Scientist: What surface does the binder cover?

Colleague: A patch of helices, strands and loops on a DRBM domain-containing protein from Euthyneura, with exposed hydrophobic side chains and several lysines. The structures and outcomes are computed, with each effect resting on a model's assessment of the interface rather than a measurement.

Scientist: Here is the target: MSNVARAKDLSNKHPVSALMELCNRRRWGPPIFTVVEESGPDHKKTFLFKVKINNVEYQPASASLNKKTAKAQCATVCLQEMGLLPRDPPT

And the starting minibinder, 91 residues long: SKEEEEEELKQFADEIFDYFLKNGEEGLSAYYEELQSKGELSELQERVFFKVIYFLYFYDDEDDPETMKIKRKEWMEEIMAEVRELLRRQQ

The two are predicted to dock like this:
């Protein structure tokens, strides 16, 4: 098992899948996604999620238009904070 | 026996699915943390818990009860295929 192979697997996968596989290989237990906020009218609801792994919580800066995207944003932020995915450049 | 252990792990996976359907994501997180803190998760049980959570979050919770029942059956078959392989490798 090598970090290079794990990083390659993470970049080729959906962010939630990548995070799950990372946590499994590291034996950190599963990532747990929980809703922080659901806002707006039913036809324009936005969702903010956080994810907890290894007793650390990660949360994106902004809400998303559906739960699937909100969870993916959590996973992406988490992987970026760990240095396993590149971060977007600051504007 | 391996047959007994396989059946126990299948029942454990079903219990996790039922727990999620009754208590949601936050409840499932609390359940996992309780079992882990008590040292009540074997290595194989940890893997089963992880696979159930993977399926539950990867496909998200948009589905009606009948669709979820069908997906759960398919997910269980995949989980048990992995359990059987893991049990085989332990020899």
């Amino acid at each position: 098992m090598s970090n290079v192979a794990r990083a390659k697997d993470l970049s080729n996968k959906h962010p939630v899948s990548a995070l799950m596989e990372l946590c499994n290989r590291r034996r950190w237990g599963p990532p747990i996604f929980t809703v922080v906020e659901e806002s707006g009218p039913d036809h324009k609801k936005t969702f903010l999620f956080k994810v907890k792994i290894n007793n650390v919580e990660y949360q994106p800066a902004s809400a998303s238009l559906n739960k699937k995207t909100a969870k993916a944003q959590c996973a992406t932020v988490c992987l970026q904070e760990m240095g396993l995915l590149p971060r977007d450049p600051p504007t | 026996s391996k047959e007994e252990e396989e059946e126990e792990l299948k029942q454990f996976a079903d219990e996790i699915f039922d727990y999620f359907l009754k208590n949601g994501e936050e409840g499932l997180s609390a359940y996992y943390e309780e079992l882990q803190s008590k040292g009540e998760l074997s290595e194989l049980q940890e893997r089963v818990f992880f696979k159930v959570i993977y399926f539950l979050y990867f496909y998200d919770d948009e589905d009606d009860p009948e669709t979820m029942k069908i997906k759960r059956k398919e997910w269980m078959e995949e989980i048990m295929a992995e359990v059987r392989e893991l049990l085989r490798r332990q020899q």

With that as the baseline, what do the binder substitutions Tyr32Trp and Tyr57Phe do?

Colleague: They are predicted to leave binding about the same. Trp32, in binder helix 2, covers the target's Gly29 and Pro30 as tyrosine does. In helix 3, Tyr57 only grazes target Lys71, whereas Phe57 meets His14, Val16, Lys68 and Lys71. The extra packing brings no net benefit, so the baseline stays.

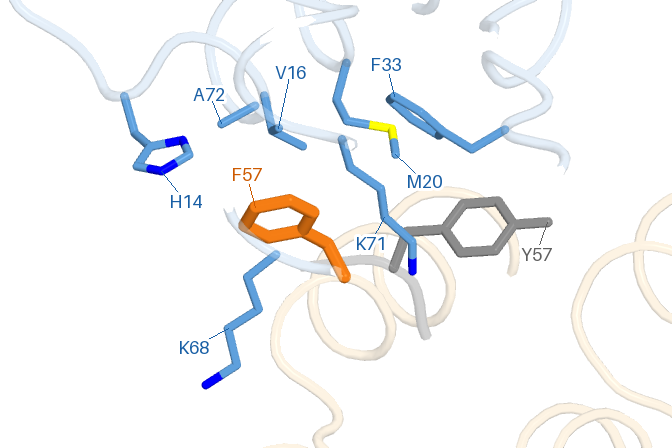
Tyr57Phe near target His14, Val16, Lys68 and Lys71, with the old side chain gray, the new one orange and target residues blue. In every panel, a dashed line is a polar contact in that particular model; some don't hold up in repeat predictions, and the text doesn't count them.

Scientist: What about Phe58Met, in helix 3?

Colleague: It is predicted to improve binding. Phenylalanine rests on the target's His14, while methionine also reaches Val16, perhaps because a flexible chain fits there more easily. Binder Ile53 loses target Met20, but Tyr57 picks it up and hydrogen bonds to the Pro31 backbone. Binder Tyr54 also bonds to target Ser17. This becomes the baseline.

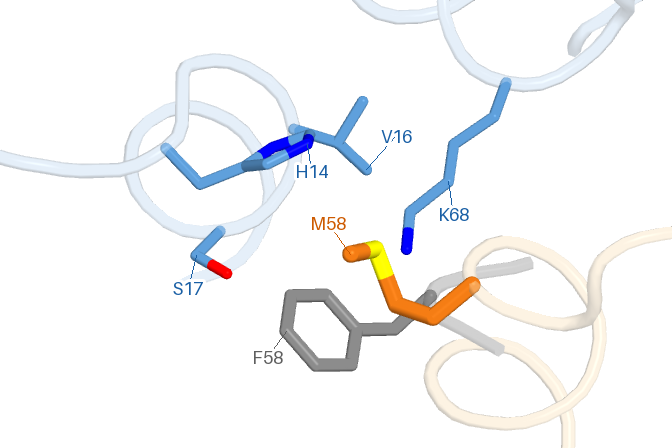
Phe58Met beside target His14, Val16, Ser17 and Lys68.

Scientist: And Phe50Met with Lys51Asp, in the same helix?

Colleague: The pair is predicted to impair binding. Phe50 lies across the target's Met20, Cys23, Asn24, Gly29 and Pro30, and methionine keeps all but Cys23. Position 51 has no stable target contact either way. A broad ring may fill this patch better, though the charge reversal could also matter. Neither is kept.

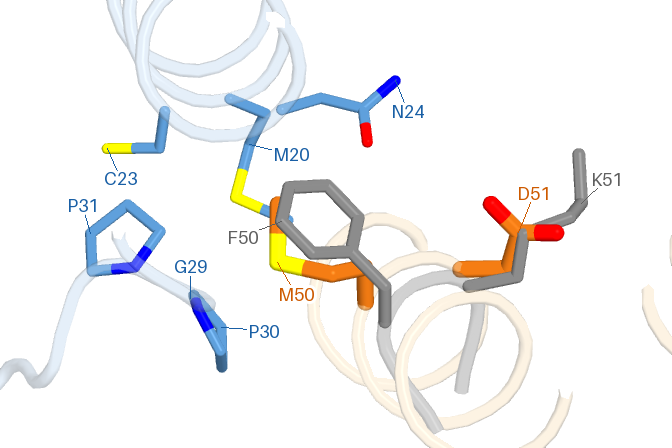
Phe50Met and Lys51Asp, with target Met20, Cys23, Asn24, Gly29 and Pro30.

Scientist: How does the mutant with Leu56Asp and Asp61Asn fare?

Colleague: It is predicted to impair binding severely. In the baseline, Leu56 in helix 3 just brushes target Lys71, and Asp61 in the following loop brushes Lys67. The mutant has no reliable docked arrangement, which such faint contacts don't explain. Aspartate might disturb the binder's own helix, but both substitutions are dropped without that being settled.

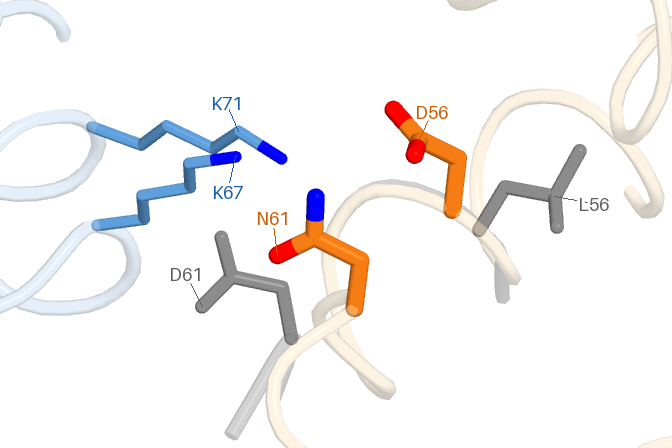
Leu56Asp and Asp61Asn overlaid on the baseline pose, near target Lys67 and Lys71.

Scientist: What comes of Glu26Asn with Ile53Met?

Colleague: Together they are predicted to improve binding greatly. Glu26, in helix 2, has no lasting contact, but Asn26 settles against the target's Thr34 and Val35 and hydrogen bonds to the Val35 backbone. A short amide suits an exposed strand edge. Met53 sits on target Pro30 as isoleucine does. Binder Ser29 trades packing on target Ile32 for a bond to the Phe33 backbone, while binder Tyr32 gains Ile32 and Glu25 gains Phe49. The credit can't be divided, and both enter the baseline.

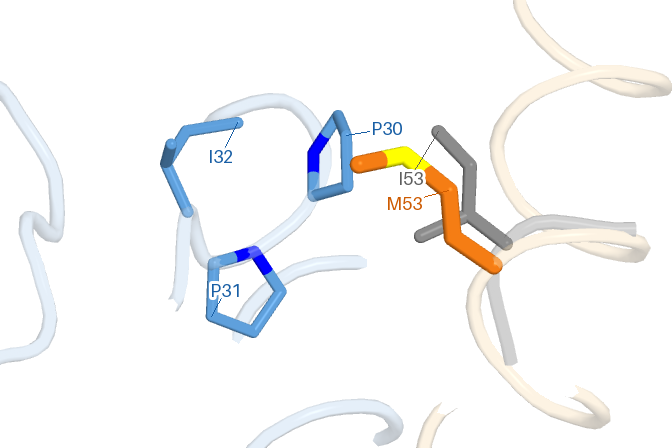
Ile53Met beside target Pro30, Pro31 and Ile32.

Scientist: What does Glu25Gln do in helix 2?

Colleague: It is predicted to improve binding, and it is carried forward. Glutamate packs against target Phe49 and forms a salt bridge with Lys71. Glutamine gives up both to hydrogen bond with the target's Phe33 backbone, plausibly because its amide can donate where a carboxylate cannot. Binder Glu62 now pairs with target Lys67, and Tyr57 and Met58 gain packing on target Val16 and Ser17, although Tyr54 loses its bond to Ser17.

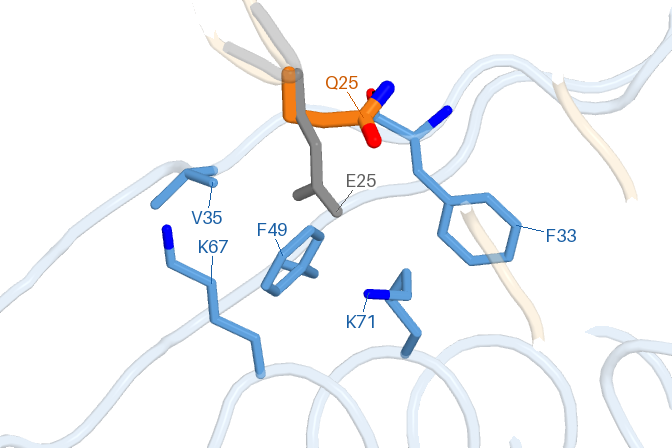
Glu25Gln among target Phe33, Val35, Phe49, Lys67 and Lys71.

Scientist: And Tyr32Trp by itself, on this baseline?

Colleague: Here it is predicted to impair binding sharply. Both rings contact the target's Pro30 and Ile32. Binder Glu33 loses Ile32, and Asp61 replaces Glu62 as the partner of target Lys67, but these shifts hardly explain so large an effect. Since tryptophan is tolerated alongside Tyr57Phe in the starting design, its cost seems to depend on context. Tyrosine stays.

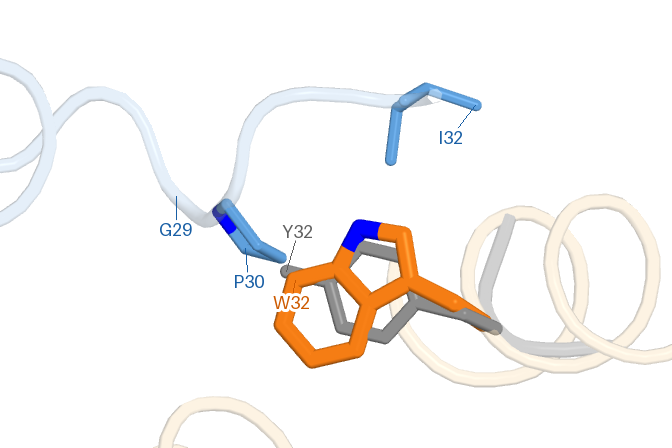
Tyr32Trp beside target Gly29, Pro30 and Ile32.

Scientist: What happens with Gln25Leu and Tyr57Ile?

Colleague: That combination is predicted to impair binding heavily. Leu25 touches target Phe33, but its side chain cannot make glutamine's bond to that backbone. Ile57 keeps target Met20 and Phe33 and bonds to Lys71 through its own backbone, yet loses tyrosine's packing on Val16 and Lys71 and the bond to the Pro31 backbone. Removing two polar anchors probably contributes, and the baseline stands.

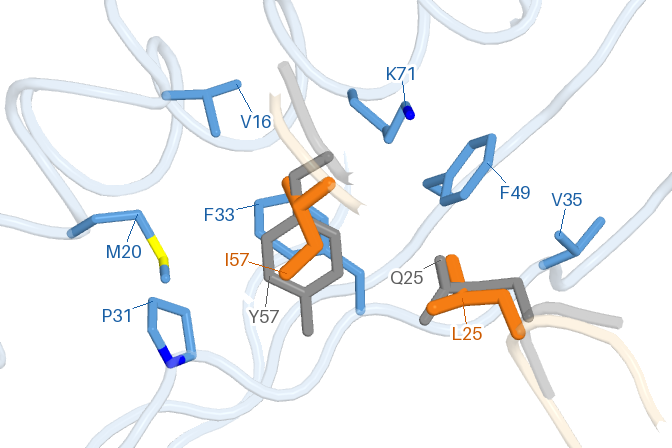
Gln25Leu and Tyr57Ile, with target Val16, Met20, Pro31, Phe33 and Lys71.

Scientist: How about Tyr32Glu with Phe50Leu?

Colleague: These are predicted to impair binding drastically, and no credible complex emerges. In the baseline both rings press on target Pro30, with Tyr32 also covering Ile32 and Phe50 covering Met20, Asn24 and Gly29. A charge and a smaller side chain would presumably cover that largely nonpolar surface poorly. Both are discarded.

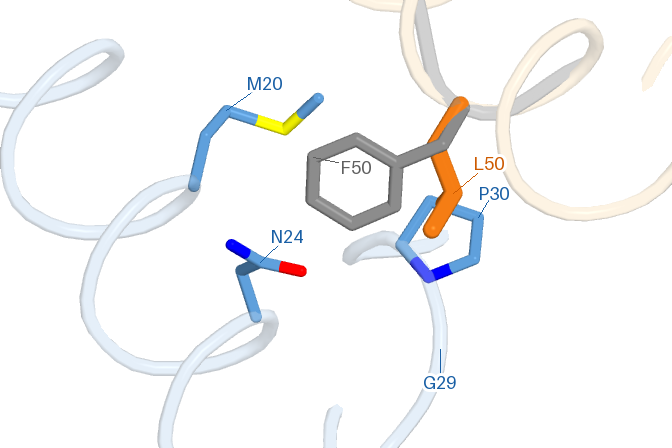
Phe50Leu overlaid on the baseline pose, near target Met20, Asn24, Gly29 and Pro30.

Scientist: And Gln25Tyr with Glu33Gln, both in helix 2?

Colleague: This mutant is predicted to improve binding. Tyr25 gives up the bond to the target's Phe33 backbone, but packs against Val35, Phe49 and Lys71 and hydrogen bonds to Lys71. A ring with a polar tip seems suited to that mixed surface. Gln33 loses the salt bridge to target Lys52 and most contact with Ile32. The backbones of binder Leu56 and Asp60 now bond to Lys71, and Asp60 pairs with Lys67. Both substitutions join the baseline, their separate effects unknown.

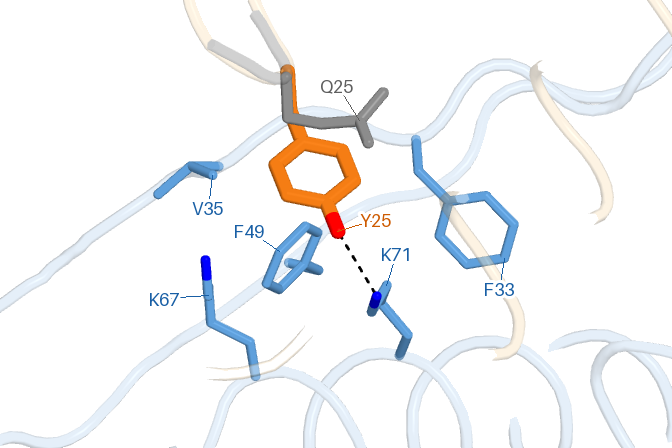
Gln25Tyr among target Phe33, Val35, Phe49, Lys67 and Lys71.

Scientist: What does Tyr32Lys do alone?

Colleague: It is predicted to impair binding profoundly. Tyrosine lies on the target's Pro30 and Ile32, while with lysine the binder finds no dependable placement. A thin, charged chain is probably a poor replacement for that flat face. With tryptophan also costly on a recent baseline, both shape and chemistry seem to count. Tyr32 remains.

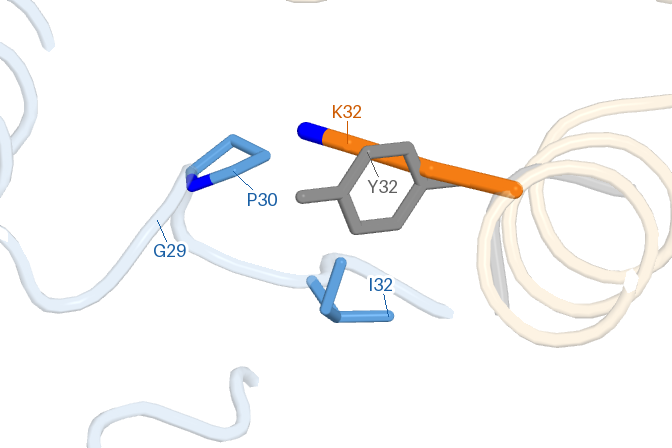
Tyr32Lys overlaid on the baseline pose, near target Gly29, Pro30 and Ile32.

Scientist: What about Asn26Tyr with Asp61Ala?

Colleague: They are predicted to impair binding substantially. Asn26 holds the target strand at Thr34 and Val35, while Asp61 by now packs on Asn66 and Lys68 and hydrogen bonds with Lys67. Neither replacement keeps a stable contact. Binder Tyr25 also leaves target Val35 and Phe49, and Ser29 loses its backbone partner. Tyrosine may be too bulky and alanine too small for these polar roles, so neither is retained.

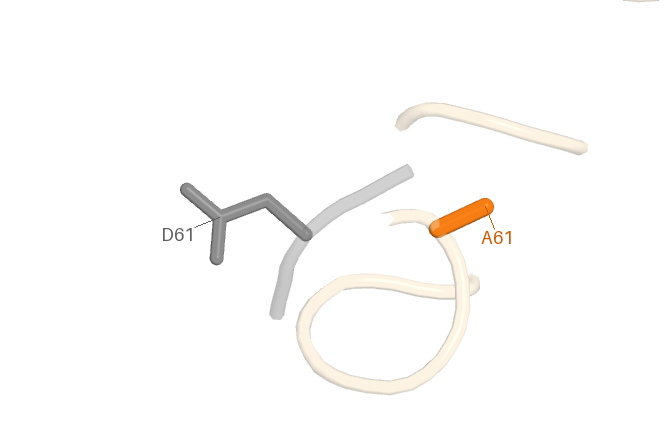
Asp61Ala with the baseline binder overlaid on the mutant's pose, and no target residue close enough to be drawn.

Scientist: And Phe50Leu with Asp60Ser?

Colleague: The pair is predicted to impair binding markedly. The binder shifts, and Leu50 meets target Glu21 and Asn24 instead of Met20, Asn24 and Pro30. In the loop, Ser60 loses aspartate's salt bridge to target Lys67 and its backbone bond to Lys71. Binder Tyr25 loses its partners too. New bonds to target Asn24 apparently don't compensate, and the baseline holds.

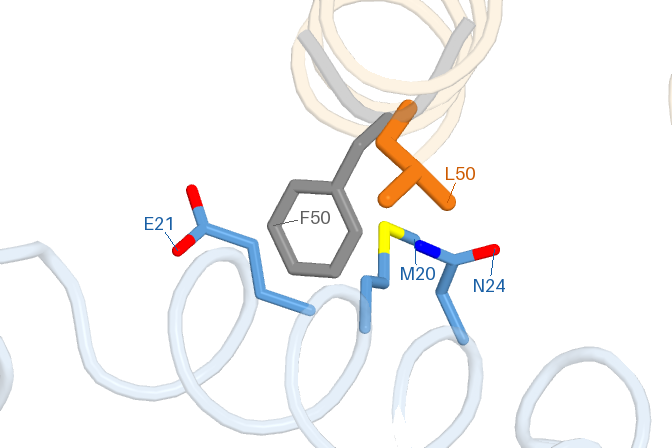
Phe50Leu near target Met20, Glu21 and Asn24, with the baseline binder overlaid on the mutant's pose.

Scientist: What is the effect of Asn26Asp and Phe50Asp?

Colleague: They are predicted to impair binding severely, leaving no trustworthy pose. Asp26 lacks the amide donor that may secure the target's Val35 backbone, and Asp50 would put a charge where a ring covers target Met20 and Pro30. Either could be responsible, and both are set aside.

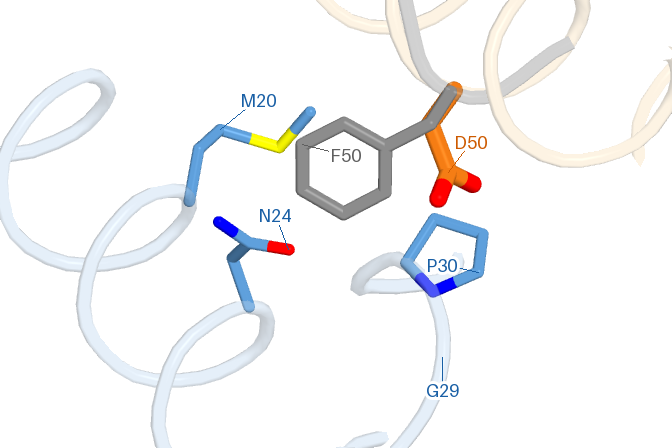
Phe50Asp overlaid on the baseline pose, near target Met20, Asn24, Gly29 and Pro30.

Scientist: How do Tyr25Arg and Asp60Glu fare?

Colleague: This mutant is predicted to impair binding considerably. Arg25 touches target Phe33 in place of Val35, Phe49 and Lys71, and its charge may sit badly near the lysines. The longer Glu60 pairs with target Lys71 instead of Lys67. Binder Leu56 loses its bond to Lys71, and Asp61 and Glu62 lose packing on Lys68 and Phe47. Preserving the loop's charge is apparently not enough, so the baseline stays.

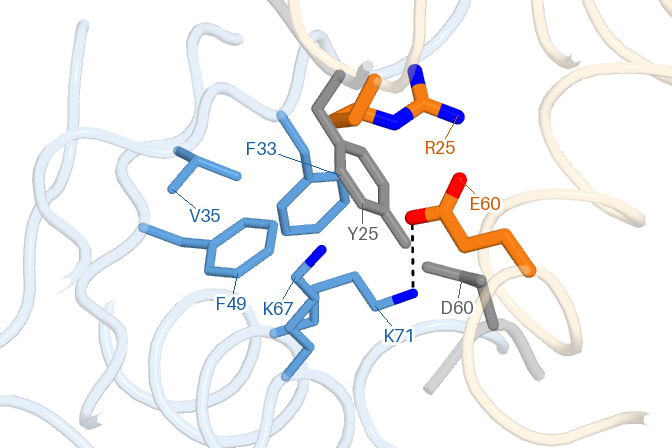
Tyr25Arg and Asp60Glu, with target Phe33, Val35, Phe49, Lys67 and Lys71.

Scientist: What about Tyr57Glu with Asp61Lys?

Colleague: They are predicted to impair binding greatly, with no convincing complex. Tyr57 packs on target Met20 and Phe33 and bonds to the Pro31 and Phe33 backbones. Glutamate would bring a charge to that hydrophobic spot, while Lys61 would face the target's Lys67 and Lys68. Both mismatches are plausible causes, and neither substitution is kept.

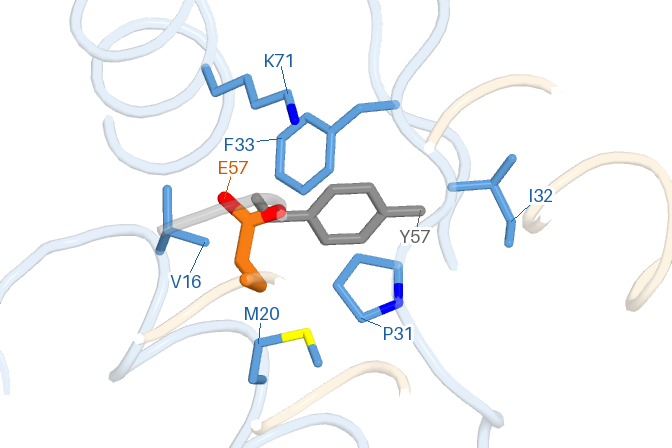
Tyr57Glu overlaid on the baseline pose, near target Val16, Met20, Pro31, Phe33 and Lys71.

Scientist: And Tyr25Asp with Phe50Leu?

Colleague: These are predicted to impair binding, though less than the other Leu50 mutants. Asp25 keeps target Val35 and Phe49 and forms salt bridges with Lys67 and Lys71, while binder Asp60 loses its bridge to Lys67. Leu50 keeps only target Pro30, giving up Met20 and Asn24. The new charge pairs may cushion that loss, but Leu50 is never tested alone. The baseline is unchanged.

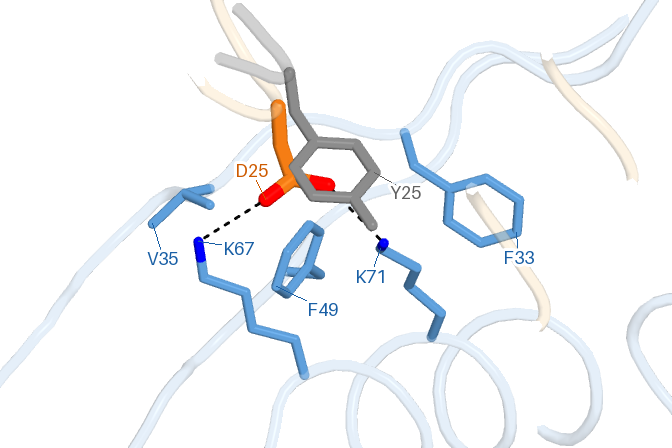
Tyr25Asp among target Phe33, Val35, Phe49, Lys67 and Lys71.

Scientist: Which design comes out best overall?

Colleague: The one carrying Glu25Tyr, Glu26Asn, Glu33Gln, Ile53Met and Phe58Met. Its interface is confidently modelled, and it is predicted to bind far better than the start.

Its sequence is: SKEEEEEELKQFADEIFDYFLKNGYNGLSAYYQELQSKGELSELQERVFFKVMYFLYMYDDEDDPETMKIKRKEWMEEIMAEVRELLRRQQ

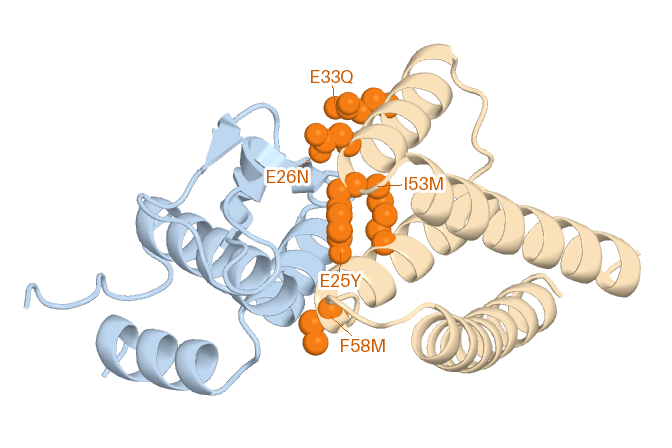
The final complex, with the target pale blue, the binder pale orange and side chains that differ from the start as orange spheres.

Scientist: So what does this target want from a binder?

Colleague: The predictions favor a hydrophobic center with polar anchors around it. Binder Tyr32 and Phe50 lay rings over target Pro30, beside Met53. Phe50, Tyr54 and Tyr57 cover target Met20, and flexible Met58 fits against His14, Val16 and Ser17. The target's exposed backbone from Pro31 to Val35 takes hydrogen bonds from binder Asn26, Ser29 and Tyr57. Tyr25 links target Val35 and Phe49 to Lys71, and short acidic side chains at binder positions 60 and 61 suit the region around Lys67.

They disfavor charge or extra bulk at binder position 32, smaller or charged side chains at 50, and positive charge facing the target's lysines. Mutants that remove Asn26, Asp60 or Asp61, or the ring at 57, also fare poorly. Much of this comes from paired substitutions, so it is firmer as a pattern than for any single residue.